# Side-chain preferences of a minibinder against a Tpa1-like proline 4-hydroxylase

A helical tyrosine, lying between a cluster of phenylalanines and a row of acidic side chains, distinguished the site studied here. The target was the Rps23 Pro-64 3,4-dihydroxylase Tpa1-like proline 4-hydroxylase from Bacteroidota, possibly represented by a single domain. All structures and effects on binding were computed rather than measured.

Target sequence: MQNRTEIIDGKEIHIIDGAFSEDEVEVFYDYVNSLSFRKKEKSLSYDEFPIFSTDFIPDTFETDTFIGKKLREVFNQTYSEGIDYQLNRCYINLCSYGDVEYPHFDCDPEQSDLTVLYYVNKTWNYKYGGETIFYENQQSRLAVLPTPGRVVIFPGNIEHMGTIPTRICKLSRFSLAMKFKKKK

Starting minibinder, 67 residues: SREFRRAVAELARIVDEALARSGAGPLTIEEFRRLAREFAEERSGLSPDFLGRVARSVANSYFFPRL

A model of the two together, with the target as the first chain:
Amino acid sequence: MQNRTEIIDGKEIHIIDGAFSEDEVEVFYDYVNSLSFRKKEKSLSYDEFPIFSTDFIPDTFETDTFIGKKLREVFNQTYSEGIDYQLNRCYINLCSYGDVEYPHFDCDPEQSDLTVLYYVNKTWNYKYGGETIFYENQQSRLAVLPTPGRVVIFPGNIEHMGTIPTRICKLSRFSLAMKFKKKK
Amino acid sequence: SREFRRAVAELARIVDEALARSGAGPLTIEEFRRLAREFAEERSGLSPDFLGRVARSVANSYFFPRL
């Protein structure tokens, strides 16, 4: 397992590869690819162009699946105070060429929410794009490819956007988001 | 189909029996894959695509309950 850290606006973004075997990546991809999705997810409340998504029950995902258990372990290994965080929401986004996404924040500036992204696809060519872009003062500062089985962990108050794959990509881009809130 | 449901039920039973014998807790992905390969080898007259779908159906039920 390899962890590299990028600093954007004084905040840490952790990019983690090798946490999951090829078999684990494939089994979870096959499951996600079998699900039904609704065109309901909006990054901004006034968004006219929602993307497809499906929600998991947070406790069930985190405690009863091999993927959710290991993602919680990786989260706790990355943040020493990880046990002080509760998983509040957990969902899969599905996007493809023609969809729209926007730069956004996951929480208010004063909040300490943490986001875990897991890239679900079992194959991905870098020419498809689909990078998650992180911003500082409305400038793009970091692009992270949705490499199969990669985990990205970052504060919810960093502006970011999952980008749409280009026209040459015949695949759906699946990403899992886990939203952690500090326990009261 | 009836044939698909029957094959799913049989592989699910094999998984349940393996769990009962082990006493070691839930199966790993590797252990499941081994059982699914053995199941498929014993049924070489069925298509690889059909057997693949059976294995995925059982894996989905076993590893991802009611999400």

Initially, the binder's second helix set Ile29 against target Asp23, Val27 and Phe66. Its third helix presented Arg56, Asn60 and Phe63, and its terminal loop added Phe64 and Leu67. Each round edited the template, meaning the best design so far, and was judged against it.

## 1. Phe64Val

Following Phe64Val, the binder was predicted to bind the target far more weakly. The phenylalanine had rested among target Val27, Phe28, Tyr31, Thr65 and Phe66, a largely hydrophobic patch. The variant could not be placed reliably, so its contacts were unknown, but valine was probably too short to span this surface.

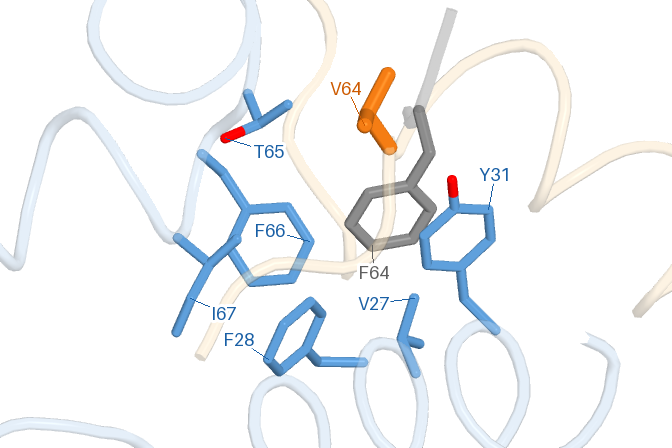
Phe64Val laid onto the template's pose, with the old side chain gray, the new one orange and target residues, including Val27, Phe28 and Tyr31, blue. Only one of the repeated predictions is pictured each time, with dashes for its possible hydrogen bonds; only those that persist from model to model count as bonds in the text.

## 2. Phe64Tyr

There was reason to expect that Phe64Tyr made binding much weaker. Tyrosine retained most of the ring's neighbours but exchanged target Phe66 for Ile67, to whose backbone it hydrogen-bonded. Binder Leu67 lost its backbone hydrogen bond to target Ile57. Binder Ile29 gained contact with target Glu24, while binder Glu30 bonded to target Ser21 but approached the like charge of Glu24. Accommodating the hydroxyl may have displaced the binder.

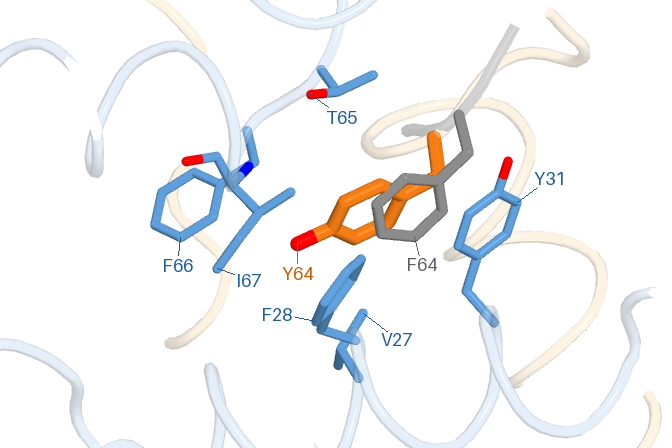
Phe64Tyr among target Val27, Phe28, Tyr31, Thr65, Phe66 and Ile67.

## 3. Arg33Ser + Phe64Trp

Arg33Ser + Phe64Trp made predicted binding weaker. Serine touched target Asp23 without arginine's salt bridges to Asp23 and Glu26, although binder Arg37 now paired with Asp23. Tryptophan covered the hydrophobic patch and reached target Ile67, but binder Asn60 and Phe63 parted from target Tyr31 and Phe66, respectively. The larger ring may have lifted its neighbours away, though the effects of the edits could not be separated.

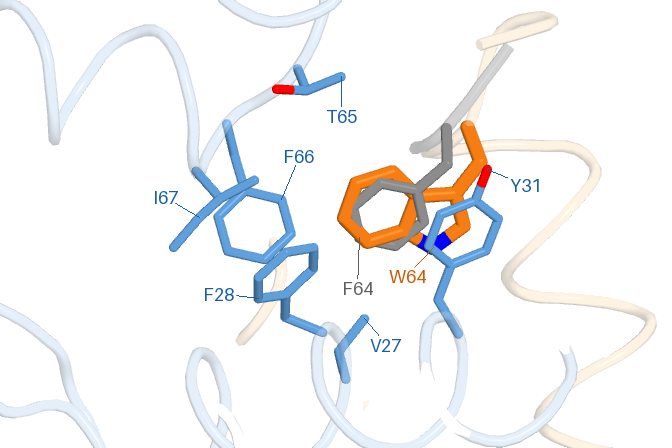
Phe64Trp among target Val27, Phe28, Tyr31, Thr65, Phe66 and Ile67.

## 4. Arg33Leu

The Arg33Leu variant's affinity was estimated to be higher than the template's. This second-helix position gave up its salt bridges to target Asp23 and Glu26 and simply lay against Asp23. Exposed ion pairs often contribute little because water competes for them, so a less flexible, helix-favoring leucine may have served better. The variant became the template.

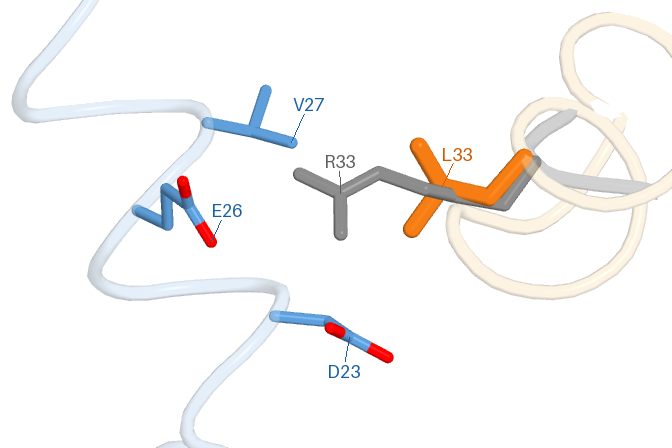
Arg33Leu beside target Asp23, Glu26 and Val27.

## 5. Arg66Gly

Following Arg66Gly, modelled binding was weaker. Both residues only grazed target Thr60 from the binder's terminal loop. However, binder Leu67 lost its hydrogen bond to target Ile57, binder Pro65 settled against target Asp64, and binder Glu30 neared the similarly charged target Asp23. Glycine's backbone freedom plausibly loosened the loop.

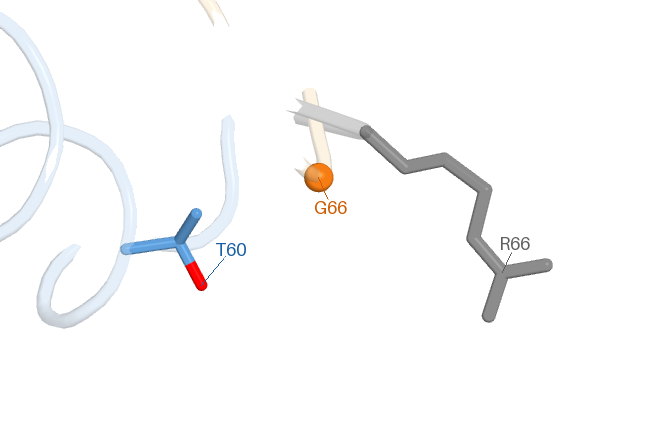
Arg66Gly near target Thr60.

## 6. Pro65Leu

Pro65Leu was expected to make binding far weaker. Proline had merely brushed target Thr60, Asp64 and Thr65, and leucine found no lasting partner. Binder Arg66 gained a salt bridge to target Asp64, but binder Phe64 lost target Thr65, and the backbone bond to target Ile57 disappeared. Proline's rigid ring probably mattered for shaping the terminal loop.

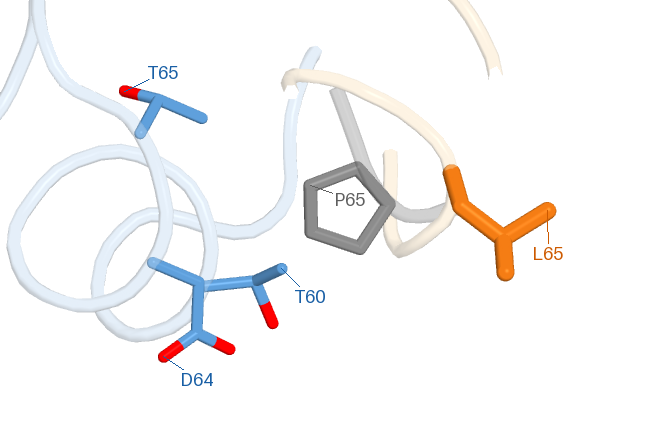
Pro65Leu near target Thr60, Asp64 and Thr65.

## 7. Asn60Trp

Asn60Trp made computed binding weaker. From the third helix, asparagine had leaned on target Tyr31, whereas tryptophan also reached Asp30 and Ser34. The broader contact brought no benefit, perhaps because the bulky ring screened these polar residues from water.

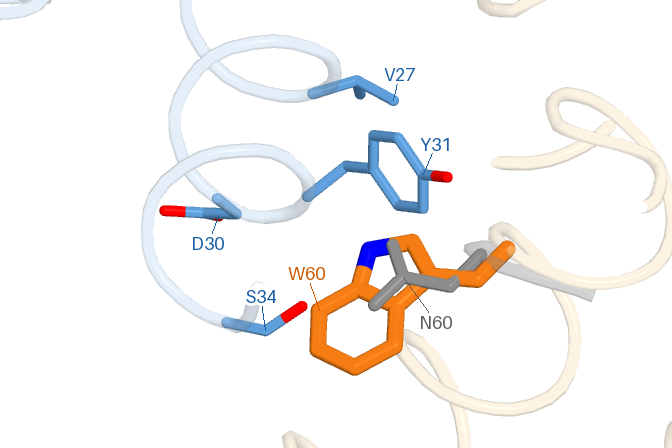
Asn60Trp beside target Val27, Asp30, Tyr31 and Ser34.

## 8. Leu19Ala + Arg66Asn

The estimated affinity of the Leu19Ala + Arg66Asn variant exceeded the template's. Binder position 19, in the first helix, had no persistent target contact before or after. Asn66 skimmed target Ile57 and Thr60, where arginine had skimmed only Thr60. These contacts did not explain the gain, and neither edit could be credited alone. Both were carried forward.

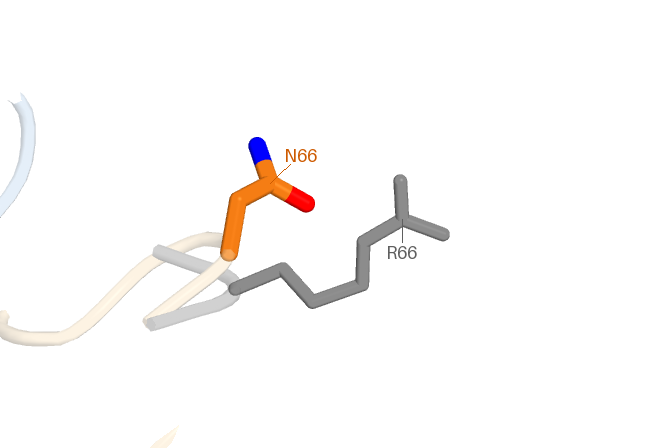
Arg66Asn, with no target residue near enough to be drawn.

## 9. Phe63Val

Following Phe63Val, the binder was predicted to bind much more weakly. At the end of the third helix, Phe63 had met the ring of target Phe66, whereas the variant yielded no trustworthy arrangement. Valine presumably lacked the reach and flat surface for this aromatic pairing.

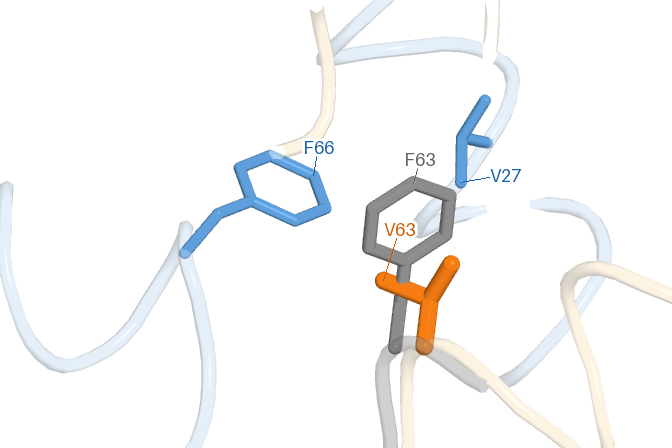
Phe63Val with target Val27 and Phe66.

## 10. Phe63Glu

There was reason to expect far weaker binding from Phe63Glu. Again the binder's placement was uncertain. Glutamate is longer than valine, but would have offered a charge to the nonpolar ring of target Phe66. Together, these rounds suggested a need for a large hydrophobic side chain here.

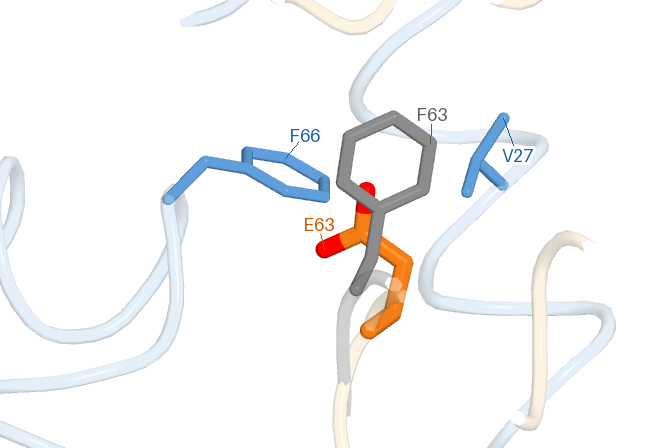
Phe63Glu laid onto the template's pose, with target Val27 and Phe66.

## 11. Arg56His

Arg56His weakened predicted binding. Either side chain lay against target Asp30 from the third helix, but with histidine the distant bond between binder Leu67 and target Ile57 was lost. Being shorter and mostly neutral, histidine may have complemented the aspartate less well.

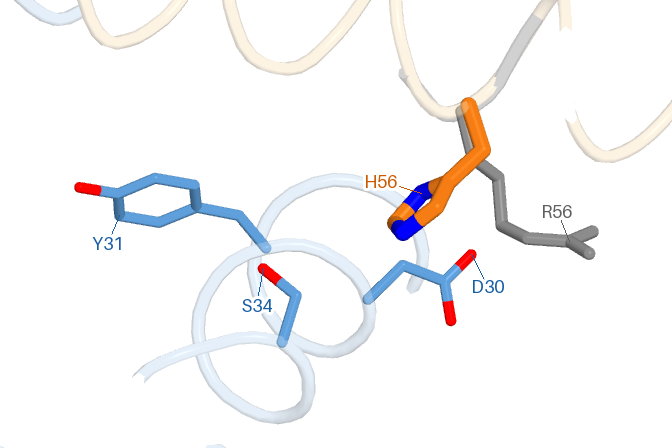
Arg56His beside target Asp30, Tyr31 and Ser34.

## 12. Pro26Ile + Leu33Asn

The Pro26Ile + Leu33Asn variant's affinity was estimated to be lower than the template's. In the loop before the second helix, isoleucine lost proline's faint contact with target Lys69. Asparagine scarcely reached target Asp23, on which leucine had rested. A looser loop, poorer packing or asparagine's low helix propensity could each have contributed.

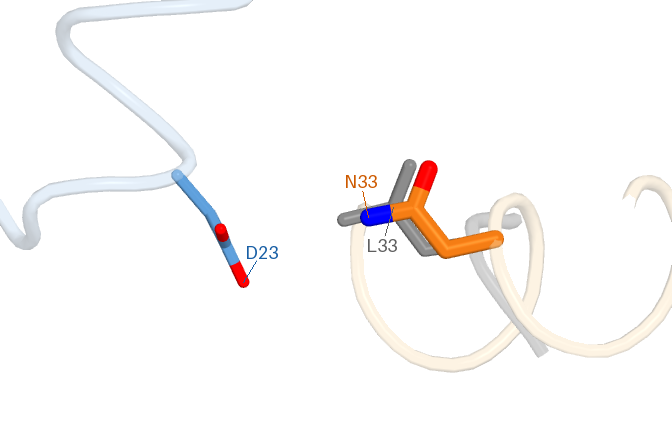
Leu33Asn beside target Asp23.

## 13. Arg56Lys

Following Arg56Lys, the binder was predicted to bind about as strongly as before. Lysine preserved the contact with target Asp30. Set beside the histidine result, this suggested that a long, positive side chain sufficed. The template retained arginine.

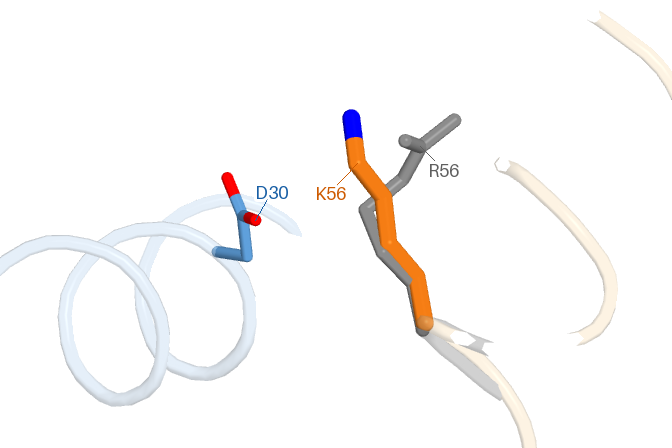
Arg56Lys beside target Asp30.

## 14. Asn60Thr

Asn60Thr was expected to make binding much weaker. Threonine touched target Tyr31 just as asparagine had, so the contacts left the loss unexplained. Its branching next to the backbone may have strained the binder's third helix.

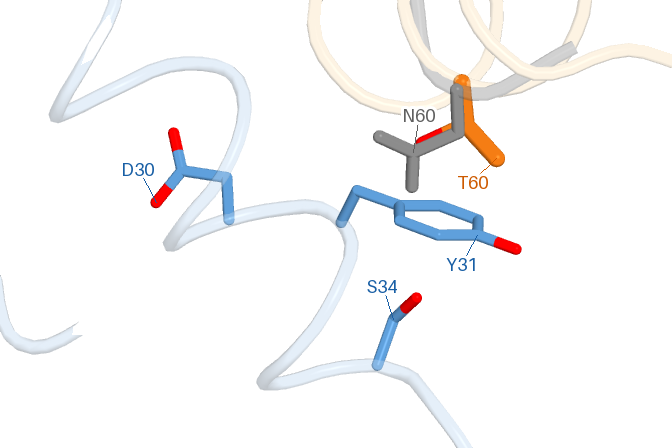
Asn60Thr beside target Asp30, Tyr31 and Ser34.

## 15. Asn66Gln + Leu67Tyr

Asn66Gln + Leu67Tyr made modelled binding weaker. Glutamine lost asparagine's light contacts with target Ile57 and Thr60. The terminal leucine had nestled among target Tyr31, Phe56, Thr60, Phe61 and Thr65, whereas tyrosine met only Phe56, Ile57 and Thr60 and lacked the backbone bond to Ile57. Binder Phe64 also left target Val27. Tyrosine probably fitted this hollow poorly, although it was not tested alone.

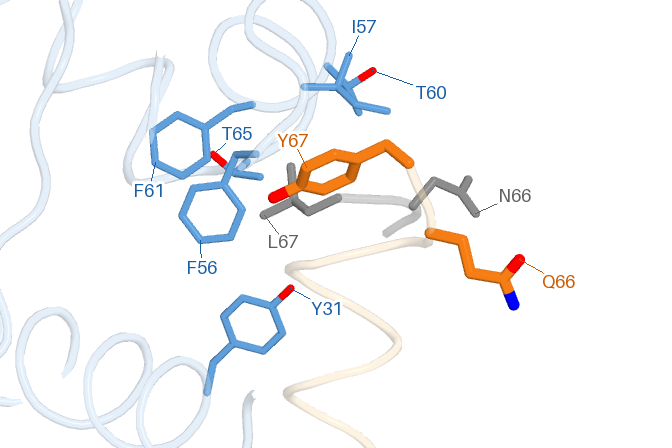
Asn66Gln + Leu67Tyr with target Tyr31, Phe56, Ile57, Thr60, Phe61 and Thr65.

## 16. Ile29Val

The Ile29Val variant's affinity was estimated to be above the template's. Both side chains reached from the second helix to target Asp23, Glu24, Val27 and Phe66. The unchanged partners offered no explanation, though the smaller valine may have fitted more easily. The edit was kept.

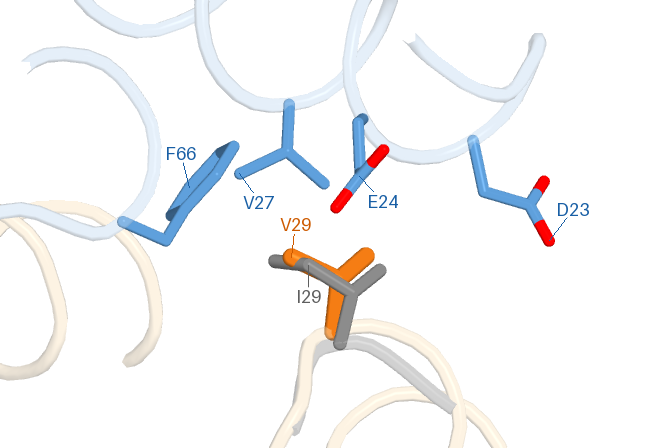
Ile29Val among target Asp23, Glu24, Val27 and Phe66.

## The preferred design and the demands of the site

The best design combined Leu19Ala + Ile29Val + Arg33Leu + Arg66Asn. Its interface was modelled with confidence, and its predicted binding was far stronger than that of the starting design.

Final sequence: SREFRRAVAELARIVDEAAARSGAGPLTVEEFLRLAREFAEERSGLSPDFLGRVARSVANSYFFPNL

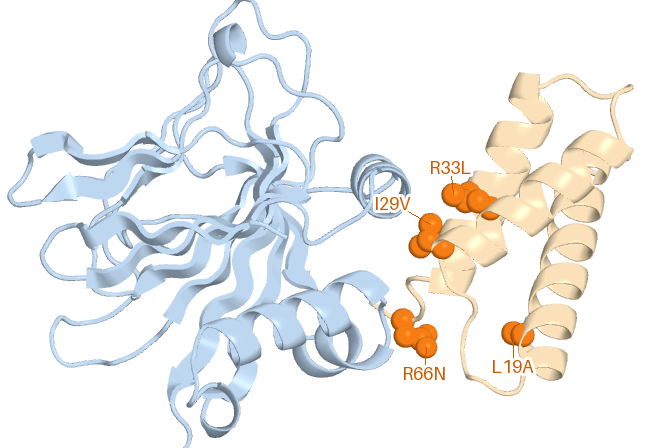
The final complex, with the target pale blue, the binder pale orange and side chains that differ from the start as orange spheres.

The predictions favored a hydrophobic centre, with binder Phe63 against target Phe66, binder Phe64 on the patch around target Val27, Phe28 and Tyr31, and binder Leu67 beside target Phe56 and Phe61. On the binder's second helix they favored modest aliphatic residues, Val29 and Leu33, even next to target Asp23. On its third helix they favored arginine or lysine at position 56, facing target Asp30, and asparagine at position 60, facing target Tyr31.

They disfavored shrinking either central phenylalanine, placing a negative charge at binder position 63 or adding a hydroxyl at 64. Histidine at 56 and threonine or tryptophan at 60 also fared poorly, while the case against tryptophan at 64 and tyrosine at 67 rested on paired edits. The backbone bond to target Ile57 vanished in several poorer variants, but was also absent from the final model and so did not appear essential. In the binder's terminal loop, the predictions favored keeping Pro65 and avoiding glycine at 66, probably to hold the neighbouring hydrophobic side chains in place.